# Designing a minibinder against an Aquimarina PLAT domain-containing protein

A phenylalanine on one strand of the target is the landmark of this site, with the starting binder's aromatic and aliphatic side chains gathered around it. The target is a PLAT domain-containing protein from Aquimarina, possibly a single domain of it, and the binder is a helical miniprotein of 65 residues.

Target sequence: MKFKFTITLSLLLFIGCTKSDDSGIIIEPAGAAEYSITNQSDLDLEVVFTLNGQLNNQPDQSKIIKSKTSTIVFNDGAFGFNPFPSYTFNQIKFYETPKEENNLLLTISTVSDDDWTIIGREDFETGYGLTKFEFTITQESFE

Starting binder: DPPPNELLMTKKQLEEIKKKSPGFEAYLNRQGIKIVFTDDPDYSFEDVVENFYKVTGLDLYLVIR

Computed backbone of the complex, before any changes:
Amino acid sequence: MKFKFTITLSLLLFIGCTKSDDSGIIIEPAGAAEYSITNQSDLDLEVVFTLNGQLNNQPDQSKIIKSKTSTIVFNDGAFGFNPFPSYTFNQIKFYETPKEENNLLLTISTVSDDDWTIIGREDFETGYGLTKFEFTITQESFE
Amino acid sequence: DPPPNELLMTKKQLEEIKKKSPGFEAYLNRQGIKIVFTDDPDYSFEDVVENFYKVTGLDLYLVIR
């Protein structure tokens, strides 16, 4: 028996926790965010984004958003608070499809929370709930 | 040691975690951490806690309280 730590999972709290000395965040149940992008342009788009605060380097992530459709592009989670757009996204790029032809239309290098609309909220029994955010891109965004 | 982007657990263990922290999977998604399921009957919840700590530096008992 490597550890005699056979305490049942009914232990809800370890008051003497010392594992938090490099944490700037109080560890609590999660909050979640759902990010949607609504493409009101006449173009089929590929959105490519990078995230803030990942533990490991991750490749860029991407989603296709067909003209006049809306797509959930990312689901974020945090312990102790609800995520929000400037917390989640480092950079967002929009390409006309196909991306391989270097069809970059727009780069958002400073994500602003004011550019996103809250379109829904759901409470969890525990934790910080789910906030649903929408970013709308139009043909005028590319001009 | 587990890969730095994988978290091993049973499906039952995941369901128990989700009851206490419904946003747990969204956190893993943010970190690019993939859940890998095992059906090993000897894989304990303490094994999950150790794996989670090695992958994230967080104490799973604190995030599911």

However plausible they seem, all structures and binding effects here are predictions, not measurements.

At the start, that phenylalanine, target F79, meets binder F24, Y27, F52, L58 and V63. Binder helix 2 also supplies polar contacts: R30 forms a salt bridge with target D76, and Q31 hydrogen-bonds to the backbone of target L55. Just before this helix, binder P22 rests against target F124. Each step mutates the baseline, the best design so far, and is judged against it.

## Step 1: E16I

E16I, in binder helix 1, is predicted to be beneficial. The glutamate has no lasting partner on the target, whereas the isoleucine lies against target D22. The binder shifts, and its G23 gains a backbone hydrogen bond with target A30. Removing a negative charge may make that aspartate easier to approach. E16I joins the baseline.

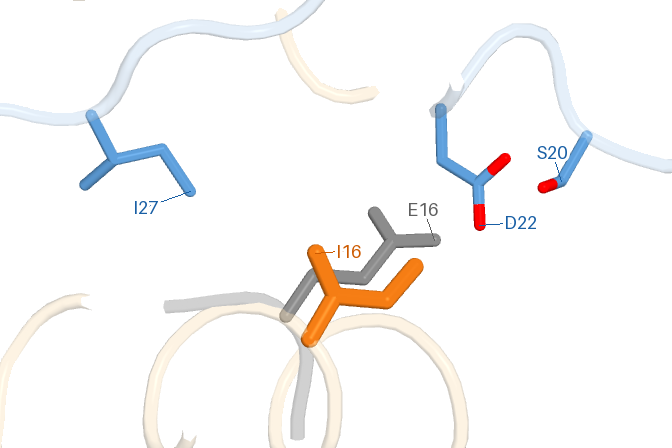
E16I near target S20, D22 and I27, with the old binder laid onto the new pose; the old side chain is gray, the new one orange and target residues blue. Here and below, any dashes link polar atoms that lie close in one sampled model; the description keeps to bonds found in a majority of the models.

## Step 2: I33T

I33T, in the loop after binder helix 2, is predicted to be strongly deleterious. The isoleucine makes no steady contact with the target, yet with threonine the binder cannot be placed reliably. Direct contacts do not explain this; isoleucine's particular nonpolar shape may support the binder's own structure.

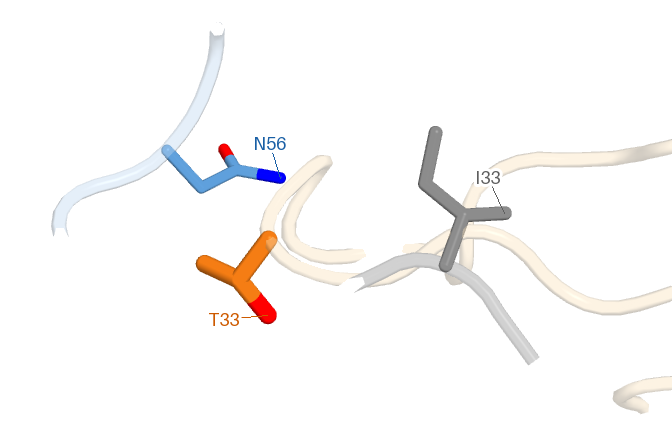
I33T near target N56, with the variant laid onto the baseline pose.

## Step 3: I33S

Serine at the same position, I33S, is also predicted to be strongly deleterious. Again no dependable complex emerges. Serine is polar and smaller still than threonine, so it would be a poor substitute in any structural role. The baseline keeps I33.

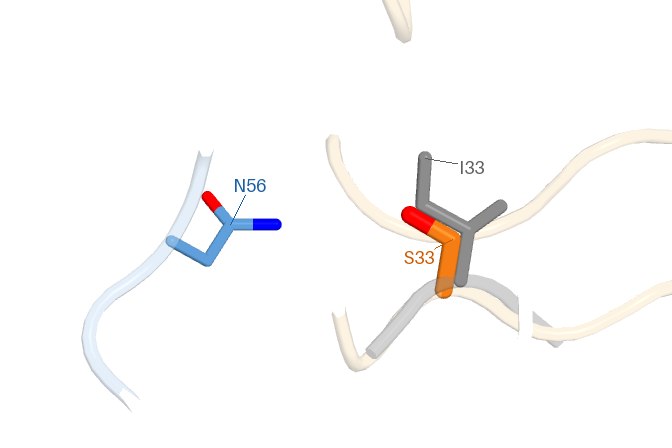
I33S beside target N56, overlaid on the baseline pose.

## Step 4: I16L

The predicted effect of I16L is neutral. Leucine sits against target D22 just as isoleucine does, suggesting that this helix 1 position is indifferent to where an aliphatic side chain branches. I16 stays.

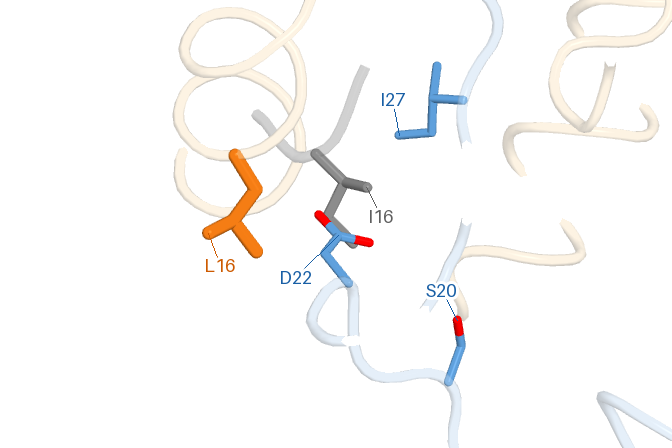
I16L with target S20, D22 and I27.

## Step 5: F24L

In binder helix 2, F24L is predicted to be deleterious. Leucine still reaches target F79, but the pose moves: binder S21 loses its contact with target P29, and binder S21 and G23 lose their hydrogen bonds to target A30. The aromatic ring may hold the start of the helix in register with the target strand.

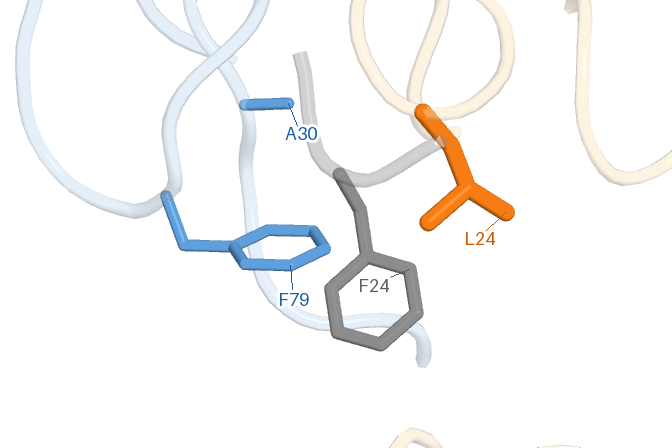
F24L with target A30 and F79.

## Step 6: K19I

K19I, in binder helix 1, is predicted to be deleterious. Lysine only grazes target F124, and after a shift in pose isoleucine only grazes target T126. Such marginal contacts leave the loss unexplained.

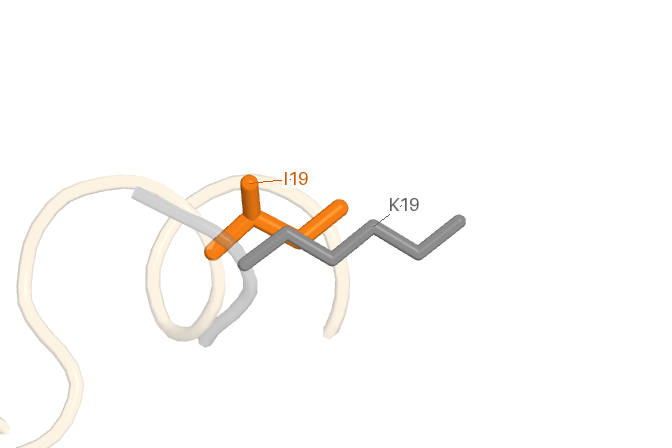
K19I, with the old binder laid onto the new pose and no target residue close enough to draw.

## Step 7: R30P

The prediction for R30P is strongly deleterious. From binder helix 2, arginine pairs with target D76 and hydrogen-bonds to the backbone of target N52, while its own backbone bonds to target Q54. With proline, the binding arrangement becomes uncertain. Proline has neither the charge nor a backbone NH, so it probably removes an anchor and disturbs the helix as well.

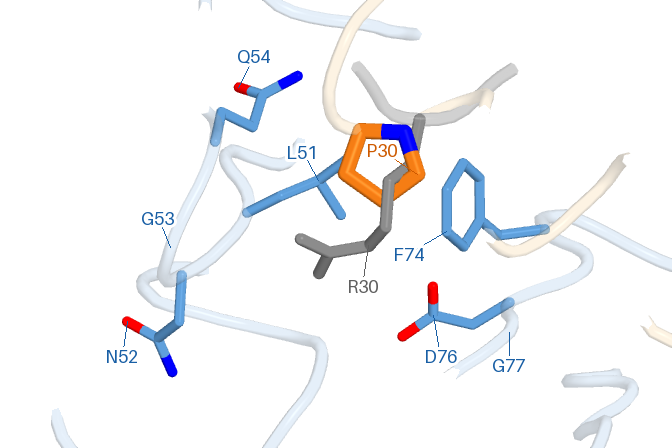
R30P laid onto the baseline pose, among target L51, N52, G53, Q54, F74, D76 and G77.

## Step 8: Y27M

Y27M, also in helix 2, is predicted to be deleterious. Methionine keeps the tyrosine's contacts with target G77 and F79. However, binder S21 trades target P29 for I27, and the hydrogen bonds from binder S21 and G23 to target A30 disappear. As at position 24, a rigid ring may position the helix better than an aliphatic chain touching the same residues.

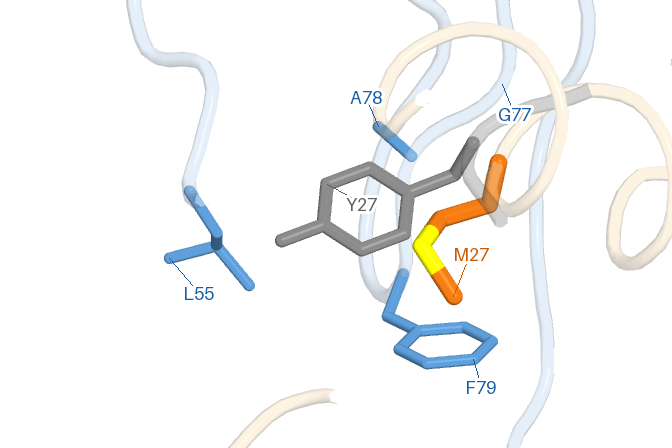
Y27M with target L55, G77, A78 and F79.

## Step 9: P22F/L62A

Together, P22F/L62A are predicted to be strongly beneficial. In the loop before helix 2, proline contacts target F124 and G129, whereas phenylalanine spans target A32, F124 and L130. In helix 4, alanine retains the leucine's contact with target I27. The pose shifts, bringing binder L58 against I27 too, while binder G23 gives up its bond to target A30.

A broad ring plausibly suits the nonpolar patch around target F124, and a smaller residue at 62 may let helix 4 settle closer. Neither mutation is tested alone, so the credit belongs to the pair, and both enter the baseline.

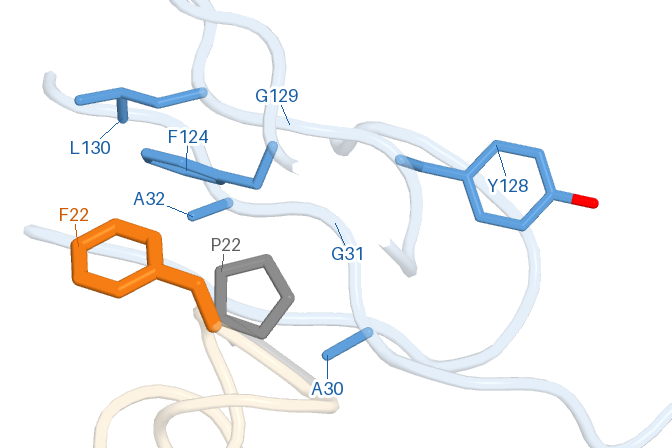
P22F with target A30, G31, A32, F124, Y128, G129 and L130.

## Step 10: A62R

A62R is predicted to be strongly deleterious. This helix 4 residue exchanges its packing against target I27 for a backbone hydrogen bond with target E28. That bond does not use the arginine side chain, and a long, charged group probably fits poorly beside the target's run of isoleucines. A62 remains.

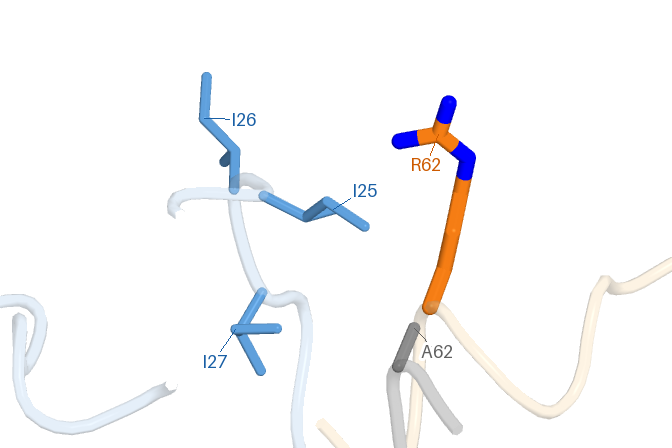
A62R with target I25, I26 and I27.

## Step 11: G23S

At the start of binder helix 2, G23S is predicted to be beneficial. Glycine only brushes the target strands, but serine nestles against target A30 and G77 and hydrogen-bonds to the backbones of target G31 and A78. Binder F22 also gains contact with target A30, G31 and G129, although binder K20 and S21 lose their hydrogen bonds to the target.

Small target residues leave the backbone accessible here, which likely suits a short side chain with a hydroxyl. G23S is carried forward.

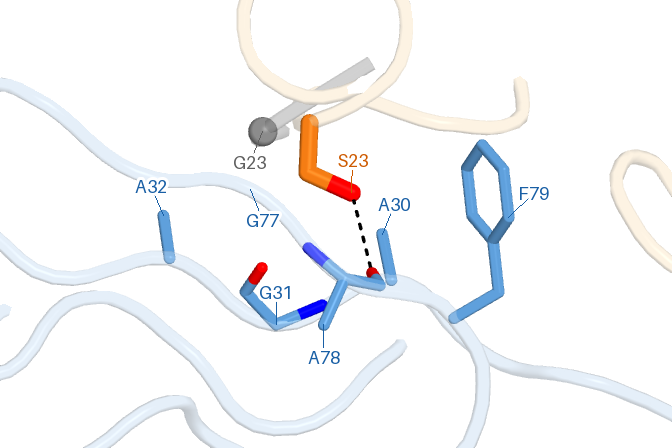
G23S with target A30, G31, A32, G77, A78 and F79.

## Step 12: A26L/I64L

The pair A26L/I64L is predicted to be deleterious. In helix 2, leucine presses on target N75, D76 and G77, which alanine only skims. Meanwhile binder Y27 loses target G77, and binder G32 loses its hydrogen bond to target Q58. Position 64, in helix 4, has no stable target contact before or after. Added bulk at 26 might displace its neighbours, but this step cannot assign the loss to either mutation.

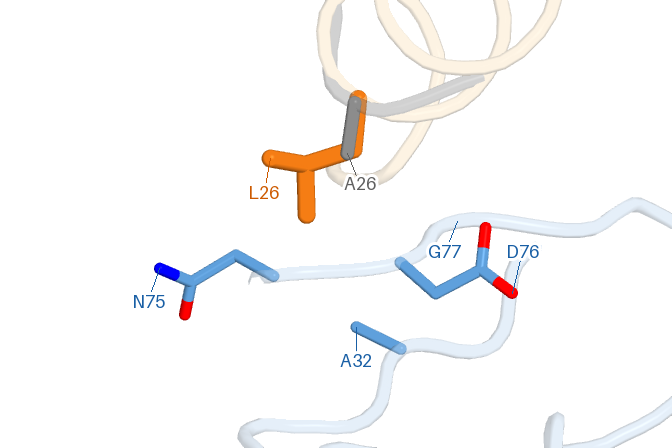
A26L with target A32, N75, D76 and G77.

## Step 13: R30K/Q31E

R30K/Q31E, in helix 2, is predicted to be strongly deleterious. In the baseline, binder R30 lies against target F74 and Y87 alongside its salt bridge and hydrogen bonds, while binder Q31 engages target L55 and N56. The variant has no trustworthy placement. Lysine keeps the charge but lacks arginine's flat hydrogen-bonding group, and glutamate's side chain cannot donate to a backbone carbonyl as glutamine's can. Either change, or both, could be responsible.

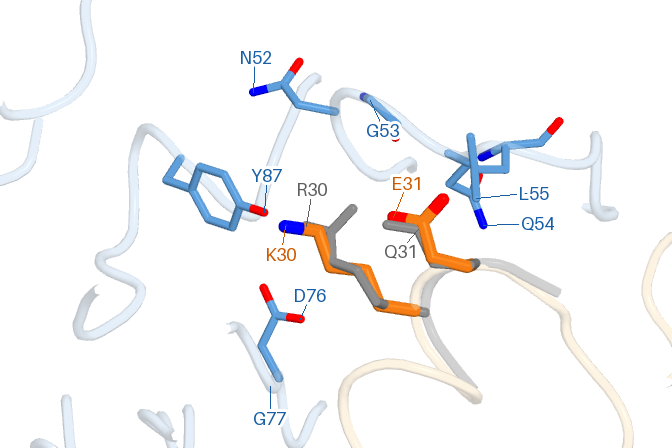
R30K/Q31E laid onto the baseline pose, with target N52, G53, Q54, L55, D76, G77 and Y87.

## Step 14: S23T/V63F

A strongly deleterious effect is predicted for S23T/V63F. Binder S23 fits against the target strands and binder V63, in helix 4, touches target F79; after the mutations, the pose is unresolved. Both add bulk where the partners already meet, so crowding is plausible at either position.

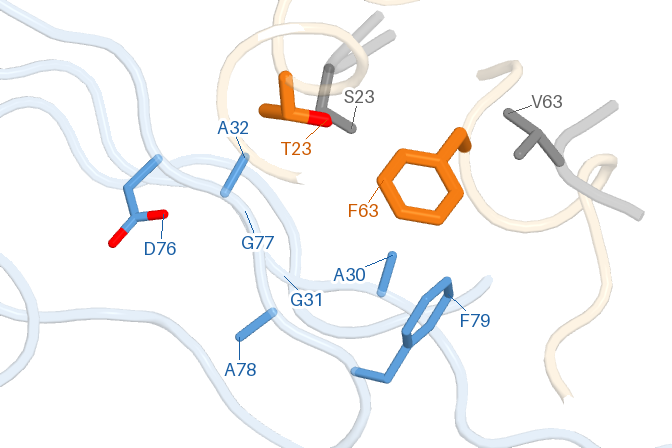
S23T/V63F with target A30, G31, A32, D76, G77, A78 and F79.

## Step 15: I64L

On its own, I64L is predicted to be deleterious. Neither side chain holds a steady contact with the target, so the interface offers no explanation. This mutation could account for the loss in step 12, which leaves the effect of A26L open.

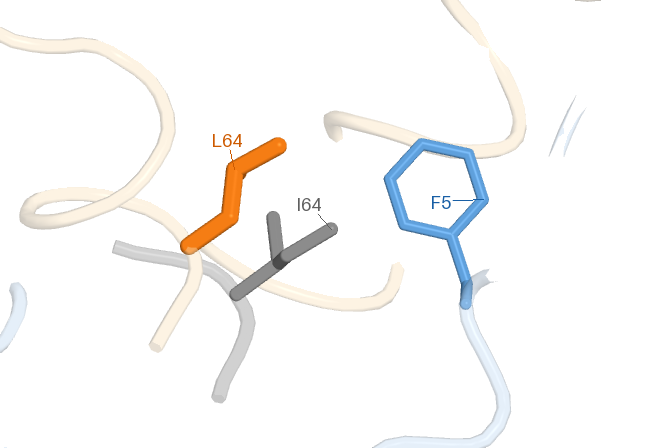
I64L with target F5.

## Step 16: I33L

I33L is predicted to be strongly deleterious. Both isomers make only glancing contact with target L55 and N56. Binder R30 gains interactions with target D76 and Y87, but binder S23 loses target A30 and binder G32 loses its bond to target Q58. Since leucine, threonine and serine all fare badly, this loop seems to need isoleucine's shape as well as its hydrophobicity.

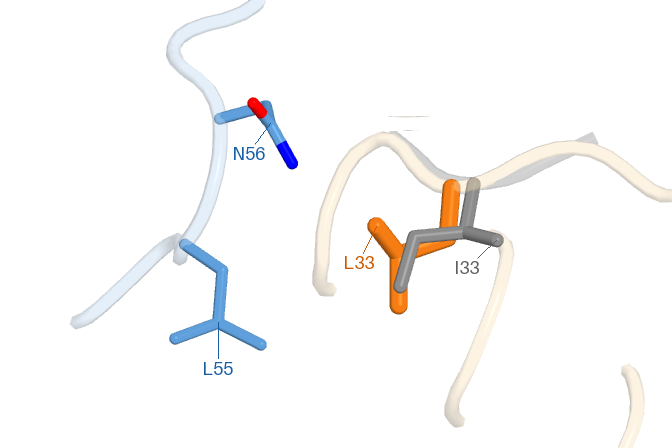
I33L with target L55 and N56.

## Step 17: F22L/A62I

For F22L/A62I, the prediction is strongly deleterious. Binder F22 covers target A30, G31, A32, F124 and G129, while binder A62 now touches target I26 and shares a backbone hydrogen bond with target E28. The variant yields no reliable complex. Leucine may cover too little of the first patch, or isoleucine may crowd the second; the two effects cannot be separated.

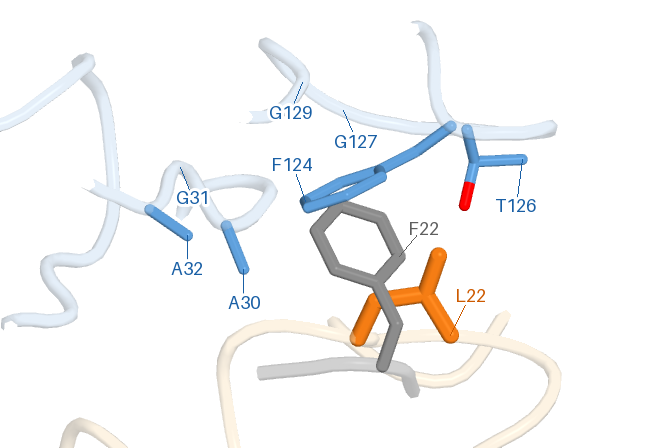
F22L with target A30, G31, A32, F124, T126, G127 and G129.

## Step 18: V63I

V63I is predicted to be neutral. Either side chain meets target F79, so there appears to be room for an extra carbon. Binder S23, Y27 and Q31 lose interactions with target G31, G77 and N56, respectively, without an evident net cost. The baseline retains V63.

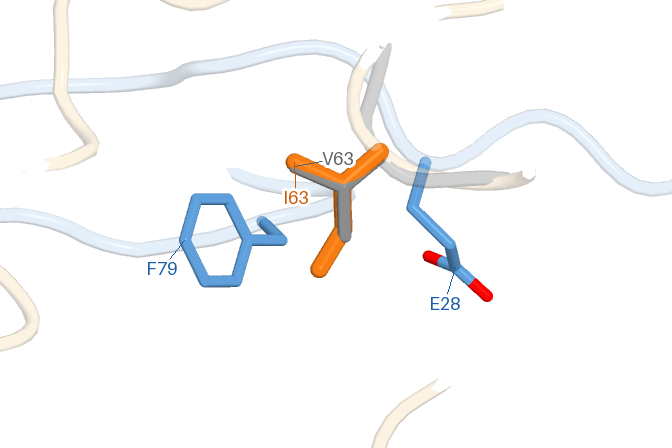
V63I with target E28 and F79.

## Step 19: K20E/A26L

K20E/A26L is predicted to be deleterious. In helix 1, the lysine's faint contact with target T126 is absent with glutamate. Binder L26 again lies against target N75, D76 and G77, and binder Y27 again loses G77. Binder S23 loses its bond to target G31, while binder R30 leaves target F74 and gains bonds to the backbones of Y87 and T88. The recurring change at Y27 hints at crowding by leucine, but the charge reversal may also contribute. Neither mutation is kept.

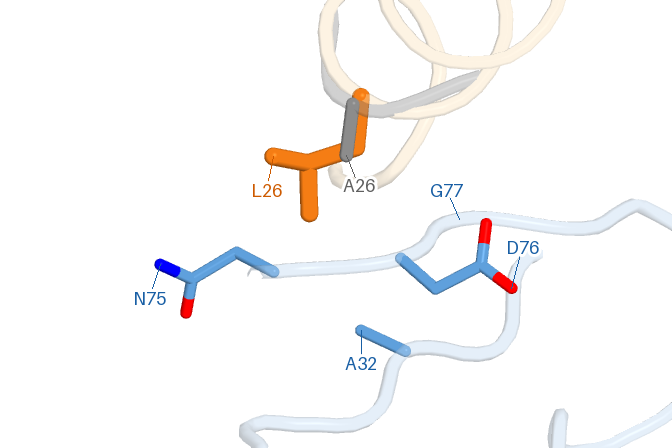
A26L with target A32, N75, D76 and G77.

## The final design: E16I/P22F/G23S/L62A

The best design is the baseline reached in step 11, and its mutations together are predicted to be strongly beneficial relative to the start. Its interface is modelled with confidence.

Final binder: DPPPNELLMTKKQLEIIKKKSFSFEAYLNRQGIKIVFTDDPDYSFEDVVENFYKVTGLDLYAVIR

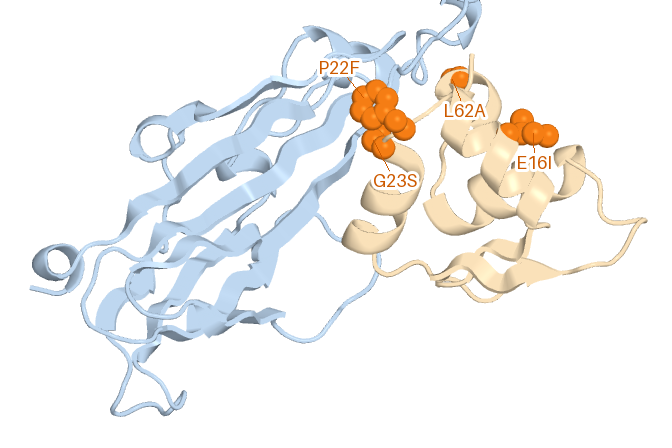
The final complex, with the target pale blue, the binder pale orange and side chains that differ from the start as orange spheres.

## What this target wants from a binder

The predictions favor an interface built on binder helix 2 and the loop before it. They favor an aromatic ring at 22 for the patch around target A32 and F124, and a small hydroxyl at 23 for the backbone of target G31 and A78. Binder R30 and Q31 supply the salt bridge to target D76 and hydrogen bonds along the target loop from N52 to N56.

Near target F79, the predictions prefer rings at binder 24 and 27, even though F24 is not among the final contacts. Binder L58 and a valine or isoleucine at 63 add nonpolar packing there. Alanine at binder 62 suits the target's I25 to E28 loop, which binder R65 also engages. At binder 16, isoleucine improves on glutamate and leucine does about as well, although this position has no steady contact in the final model.

The predictions argue against proline at binder 30, arginine at 62, isoleucine at 19, and the combinations R30K/Q31E, S23T/V63F and F22L/A62I. Leucine at 26 adds contact but appears only in pairs predicted to be deleterious. They also favor keeping binder I33 and I64, where even a change to leucine is costly despite little or no contact with the target.